The starting design is a 91-residue helical minibinder that lays its second and third helices against a DUF2299 domain-containing protein from Sulfolobaceae.

The target sequence: MTLDQEITEWVKELGMKVEKLEGNNFFQIKVTPPLGGPSVAILRPKMEDTYYIFTIVVDIDVETQLKVLRQIMLDLMRMNVEFFLTPQGKPDKLHLARLVFADGLTKNQMLENLTLVKNAAYLAITWLKNGEDLQ

The starting binder: MSKYEEFRKKLKSASQKQLIKAMRQLPRLIYEAFFEEDEDGDFDDFGIYNFLFRLMLSSNREEKREALKEVMAKYKDDDDFLDALLESFRN

Predicted starting complex, target first:
Amino acid sequence: MTLDQEITEWVKELGMKVEKLEGNNFFQIKVTPPLGGPSVAILRPKMEDTYYIFTIVVDIDVETQLKVLRQIMLDLMRMNVEFFLTPQGKPDKLHLARLVFADGLTKNQMLENLTLVKNAAYLAITWLKNGEDLQ
Amino acid sequence: MSKYEEFRKKLKSASQKQLIKAMRQLPRLIYEAFFEEDEDGDFDDFGIYNFLFRLMLSSNREEKREALKEVMAKYKDDDDFLDALLESFRN
């Protein structure tokens, strides 16, 4: 059984909904908690890659949310969550990501990283809803 | 041997995992070194963080090495910064 297959079975055992994603990655699935909350994409870009990317995308409005975005980025750095904005120039997406090495990956480590990215998304969404108070 | 020279040597033979671990530290280290104490500093775009994290998440090992070379050269006189990066190579 490949690790791609093991990850798929682990998320199913945890009660998550699994969907195959269309795209250019060698392995890509979307996992959704059973009672709602943000879905997480689990990606492996190329067959030879020895890591996974766990990621959530959050909608933003950089023109009105710049100060809040600075606070979100500080919190993400403290959580050791990777992030970037797209598209260049006038971003409207905040990508939250965690790079997870495949070597020795356990079910518990997979869950910890899924939880980390999900918590980062909740934190970002909370700031975006409440950040207008920083005006 | 200076910390800059030690880092250059380690970078030359660094694995993908070591490069990723080093790059993971850069956004925080850059912020702490140059922006944390100065809320009014020039933290006016997210370009450096976008670049570093997108590159870290890519499959391109040689581009990661080159990006680390550029950062290392820029901060070559900051021993505390270089010490933090060198820890990434001890795994």

Every structure and effect described here comes from computational prediction, and none has been confirmed by experiment.

On binder helix 2, K17, I20 and K21 gather around target F101, R24 forms a salt bridge with target E82, and Y31 rests on L74 and M77 of a target helix. On binder helix 3, F46 and Y49 meet that same helix, N50, F53 and R54 follow the target strand from E82 to L85, and L57 sits among target I53, F84, A97 and L99. Each round makes one edit to the current lead, which at first is this design.

## Round 1: E39L

E to L at position 39 is predicted to leave the binder on par with the current lead. The glutamate, in a loop, has no lasting contact with the target. The leucine lies against target R70, which also hydrogen-bonds to its backbone, but these contacts bring no evident gain and E39 stays.

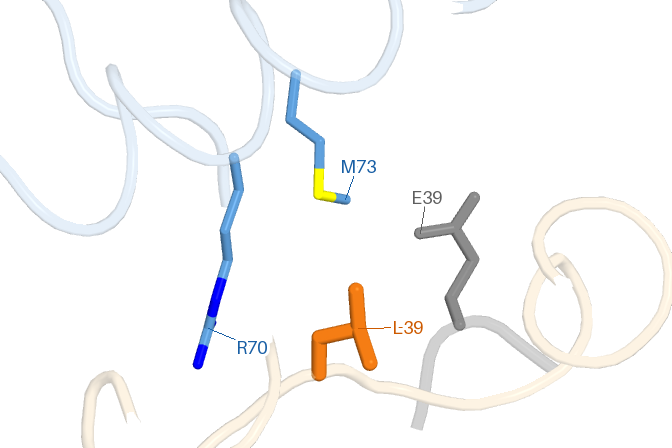
E39L beside target R70 and M73, with the old binder laid onto the new pose, the old side chain gray, the new one orange and target residues blue. Only one of the repeated predictions is pictured each time, with dashes for its possible hydrogen bonds; the description keeps to bonds found in a majority of the models.

## Round 2: Y49E

Y to E at position 49 seems, in the model, inconsequential for binding. The helix 3 tyrosine covers target M73, M77 and F83, whereas glutamate only grazes the last two, and binder S59 loses its hydrogen bond to target D49. The ring appears dispensable despite its hydrophobic surroundings. The lead is unchanged.

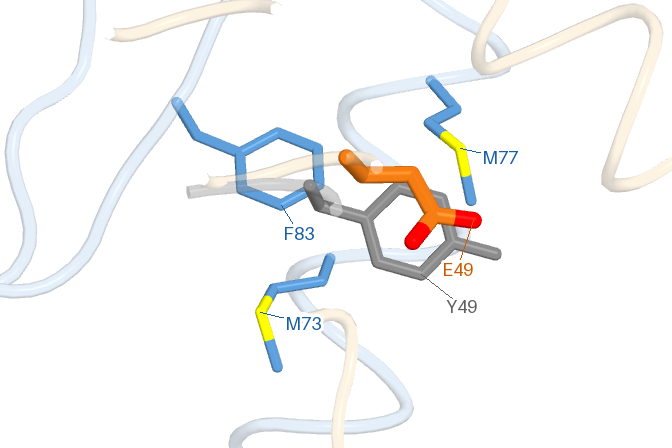
Y49E with target M73, M77 and F83.

## Round 3: K21R

With K to R at position 21, the interaction keeps the predicted strength of the current lead. The helix 2 lysine leans on target F101, while arginine finds no stable partner. That contact probably matters little, perhaps because binder K17 and I20 also cover the ring. K21 is retained.

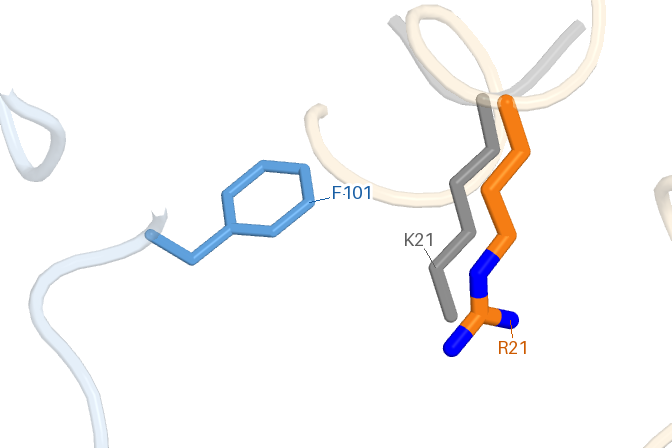
K21R next to target F101.

## Round 4: L57Y

The binder bearing L to Y at position 57 is expected to engage the target as tightly as the current lead does. Tyrosine preserves the leucine's contacts with target I53, A97 and L99, trades target F84 for E82, and hydrogen-bonds to E82 and the L99 backbone. Binder R24 also settles against target E82, while binder S59 loses its bond to target D49. Gains and losses may cancel, and L57 stays.

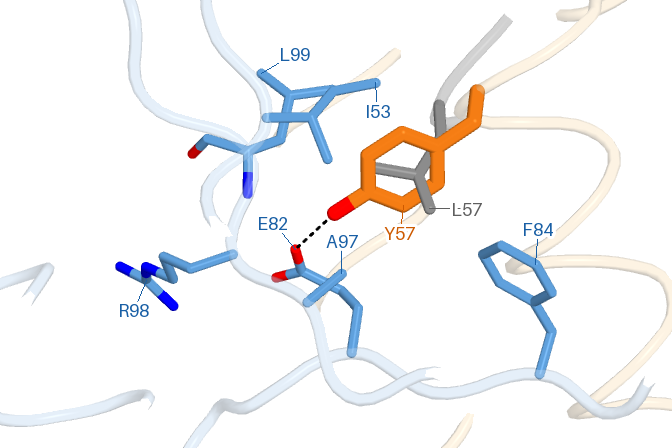
L57Y among target I53, E82, F84, A97, R98 and L99.

## Round 5: P27R

Under P to R at position 27, interaction with the target is predicted to be disfavoured. The proline, in helix 2, only brushes target M77. With arginine the binder cannot be placed reliably, so there are no new contacts to interpret. A long charged side chain may be hard to accommodate here, and the edit is dropped.

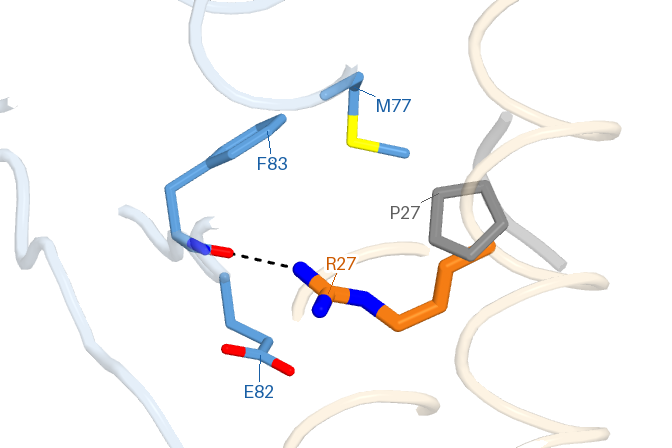
P27R near target M77, E82 and F83.

## Round 6: F53K

Per the model, binding after F to K at position 53 moves sharply downward from the current lead. The phenylalanine of helix 3 lies across target E82 and F83, and the lysine variant has no dependable pose. Although lysine might pair with that glutamate, the strand seems to need a broad nonpolar face against it. F53 stays.

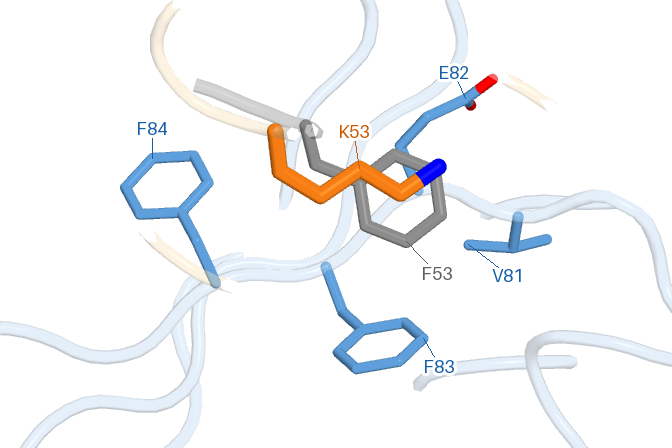
F53K over target V81, E82, F83 and F84.

## Round 7: E39P

For predicted binding, E to P at position 39 leaves the design level with the current lead. Neither residue holds a contact with the target from this loop. Elsewhere, binder R28 meets target M77 and binder L57 meets target Y51, while binder S59 gives up its bond to target D49. The loop appears to tolerate proline, but the edit is not kept.

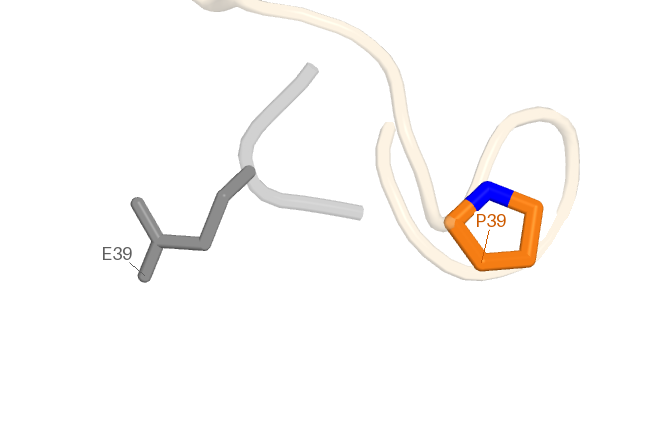
E39P with the old binder laid onto the new pose and no target residue close enough to draw.

## Round 8: N50Q

N to Q at position 50, placed in the current lead, appears to make no difference to computed binding. Both amides touch target F84 and L85 and hydrogen-bond to the L85 backbone, which may explain the tie. The longer glutamine also reaches target F83, binder R54 gains a bond to the target L85 backbone, and binder F46 meets target L74, all without clear benefit. N50 remains.

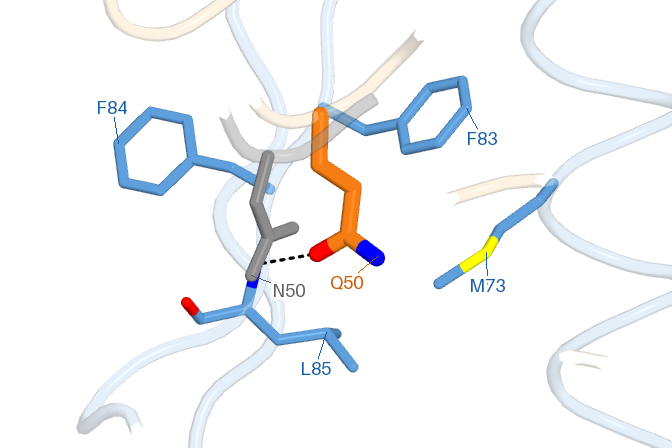
N50Q with target M73, F83, F84 and L85.

## Round 9: F53L

With F to L at position 53, the modelled interaction loses a great deal of strength against the current lead. The ring that covered target E82 and F83 is gone, and the binder's placement becomes uncertain. Since leucine fares badly as lysine did, hydrophobicity alone seems insufficient, and the ring's size or flatness probably matters. The edit is discarded.

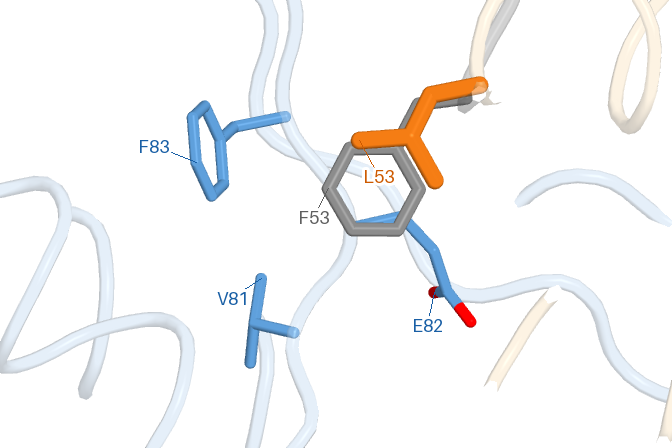
F53L beside target V81, E82 and F83.

## Round 10: S13K

The binder carrying S to K at position 13 is predicted to engage the target more tightly than the current lead does. This position is in helix 1, and neither serine nor lysine makes a persistent target contact, so the contacts do not explain the gain. Lysine's greater helix propensity or its charge could act indirectly. The K13 variant becomes the current lead.

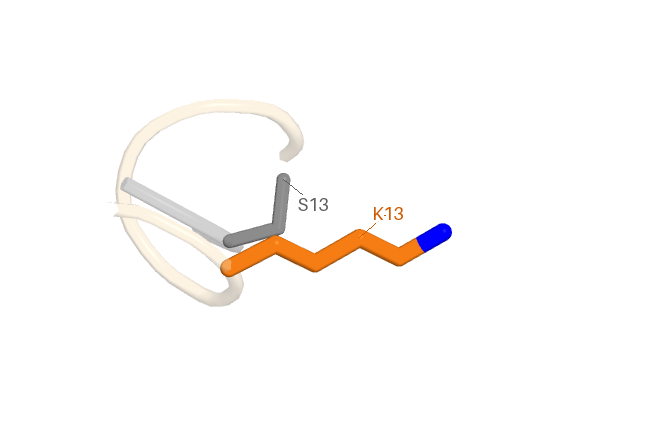
S13K, with no target residue near enough to be shown.

## Round 11: R28Y

With R to Y at position 28, interaction with the target is expected to be favoured. In the current lead, this helix 2 arginine hydrogen-bonds to target N80. Tyrosine instead lies against target M77 and bonds to its backbone, and aromatic rings are generally good partners for methionine, which may account for the gain. Binder F35 also picks up target L74, while binder Y49 leaves target M73. Y28 is carried forward with K13.

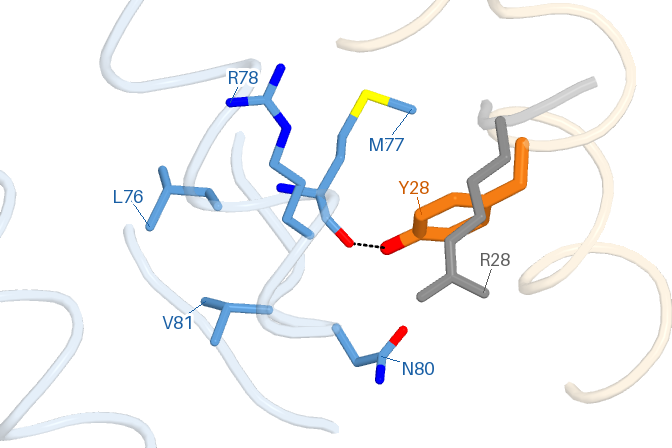
R28Y with target L76, M77, R78, N80 and V81.

## Round 12: K17R

Computed binding after K to R at position 17 moves neither up nor down. In the current lead, the helix 2 lysine touches target F101 and forms a salt bridge with target D103. Arginine keeps the ring contact but loses the bridge, suggesting that this ion pair contributes little. K17 stays.

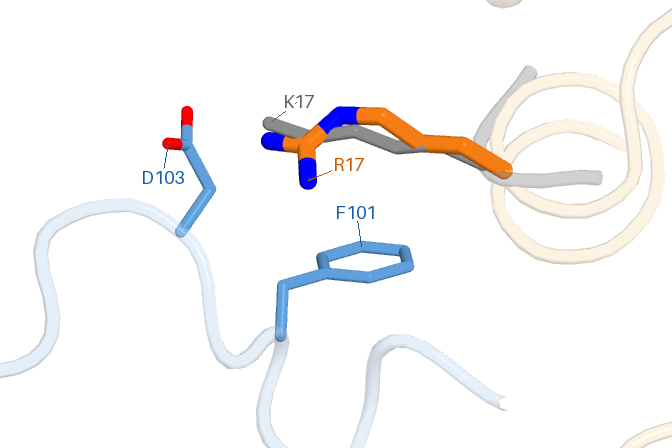
K17R beside target F101 and D103.

## Round 13: Y31F

Y to F at position 31 gives a binder whose predicted binding matches the current lead's. Both rings sit on target L74 and M77 from helix 2. The ring presumably does the work on this nonpolar patch, with little help from the hydroxyl. The lead keeps Y31.

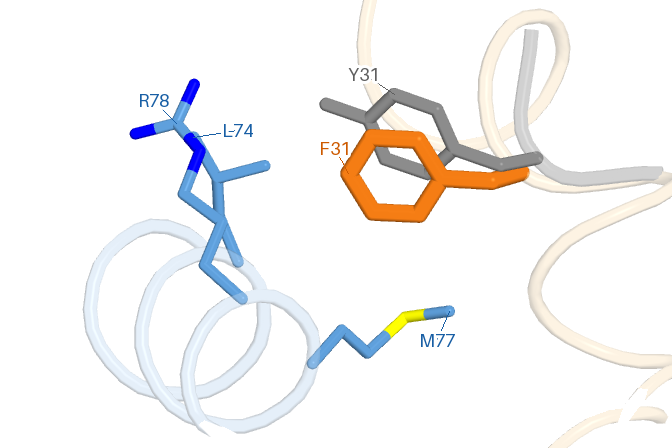
Y31F with target L74, M77 and R78.

## Round 14: I20Y

I to Y at position 20 seems strongly unfavourable to binding in the model. Isoleucine fits against target Y51, L99 and F101. Tyrosine keeps the last two but leaves Y51, reaching target E82 with a hydrogen bond. Along binder helix 2, K17 loses its bridge to target D103, K21 leaves target F101, and R24 loses its bond to the target L99 backbone. The larger ring probably displaces this helix, and new contacts from binder Y49, L57 and S59 do not compensate. I20 stays.

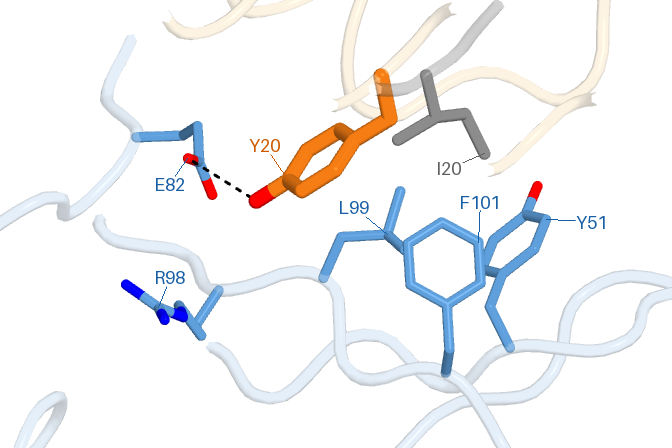
I20Y among target Y51, E82, R98, L99 and F101.

## Round 15: L57V

With L to V at position 57, the predicted interaction is far weaker than the current lead's. Leucine spans target I53, F84, A97 and L99, while valine reaches only L99. Binder K17 and K21 also lose their respective contacts with target D103 and F101. Because tyrosine was tolerated here, the likely requirement is enough length to reach across the sheet. The edit is dropped.

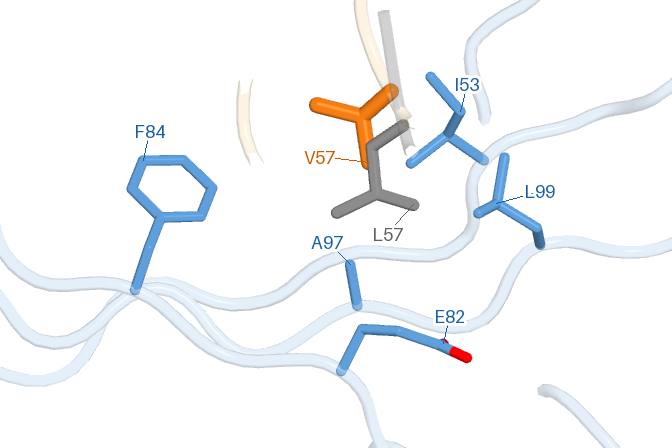
L57V with target I53, E82, F84, A97 and L99.

## Round 16: F35Y

The binder bearing F to Y at position 35 is modelled as engaging the target less tightly than the current lead does. The loop phenylalanine rests on target L74, whereas tyrosine merely skims target R70. The hydroxyl may be unwelcome at this nonpolar spot. Binder F46 and Y49 gain contacts with target L69 and M73 respectively, without making up the loss, so F35 remains.

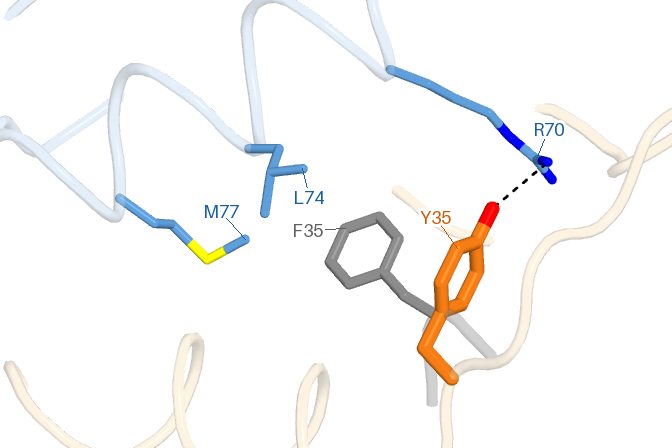
F35Y near target R70, L74 and M77.

## Round 17: F53L

Under F to L at position 53, now made alongside K13 and Y28, interaction is predicted to be heavily disfavoured. This time the contacts can be read: leucine touches target E82 but misses F83. Binder Y49 also leaves target M77, and binder K17 and K21 lose target D103 and F101. The phenylalanine seems to help seat both helices, and it is retained.

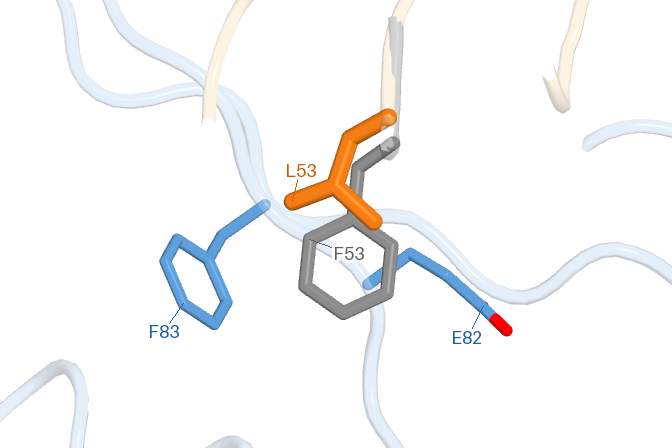
F53L against target E82 and F83.

## Round 18: F43T

According to the model, binding after F to T at position 43 holds steady relative to the current lead. The helix 3 phenylalanine contacts target V62, L85 and P91, while threonine only brushes target V62 and L66. Losing so much surface at no apparent cost suggests that this end of the helix bears little load. F43 stays.

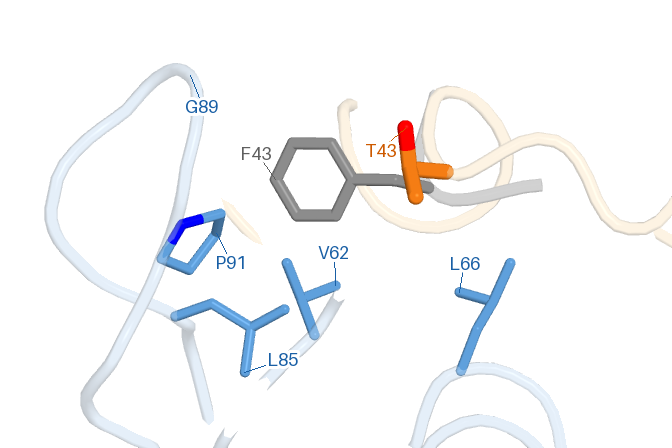
F43T with target V62, L66, L85, G89 and P91.

## Round 19: Y49I

Y to I at position 49 makes the binder superior to the current lead in predicted binding. Both residues contact target M77 and F83. Binder F46 gains target L74, while binder N50 stops packing against target L85 and binder S59 loses its bond to target D49. A compact nonpolar side chain may fit better than either tyrosine or glutamate, though the contacts do not establish this. I49 is kept.

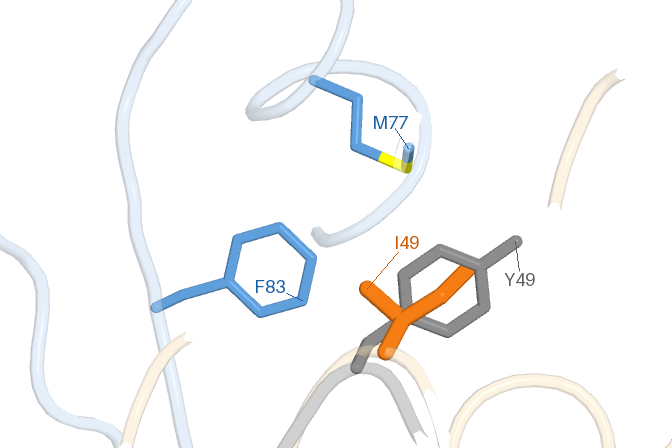
Y49I beside target M77 and F83.

## What the target wants

The best design combines S13K, R28Y and Y49I. It is predicted to bind far better than the starting design, and its interface is modelled with confidence.

The final binder: MSKYEEFRKKLKKASQKQLIKAMRQLPYLIYEAFFEEDEDGDFDDFGIINFLFRLMLSSNREEKREALKEVMAKYKDDDDFLDALLESFRN

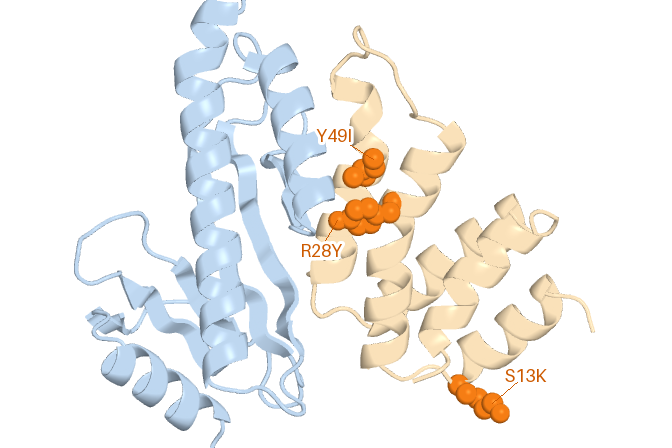
The final complex, with the target pale blue, the binder pale orange and the side chains changed by S13K, R28Y and Y49I as orange spheres.

The predictions favour closely fitted nonpolar side chains on the target's sheet, with binder positions 53, 57 and 20 appearing to carry the interface. Position 53 prefers phenylalanine over target E82 and F83, and both lysine and leucine are very costly. Position 57 needs the reach of leucine or tyrosine toward target I53, A97 and L99, so valine is best avoided. Position 20 does much better with isoleucine than with bulky tyrosine against target Y51, L99 and F101.

Around target L74 and M77, the predictions favour a binder with tyrosine at 28, either tested aromatic at 31, phenylalanine rather than tyrosine at 35, and isoleucine at 49, while arguing against arginine at 27. Lysine at 13 helps for reasons the contacts do not show. Binder positions 17, 21, 39, 43 and 50 tolerate the edits tried, and extra contacts there do not in themselves improve predicted binding. The salt bridge from binder R24 to target E82 appears in both the starting and final designs, but its worth is untested.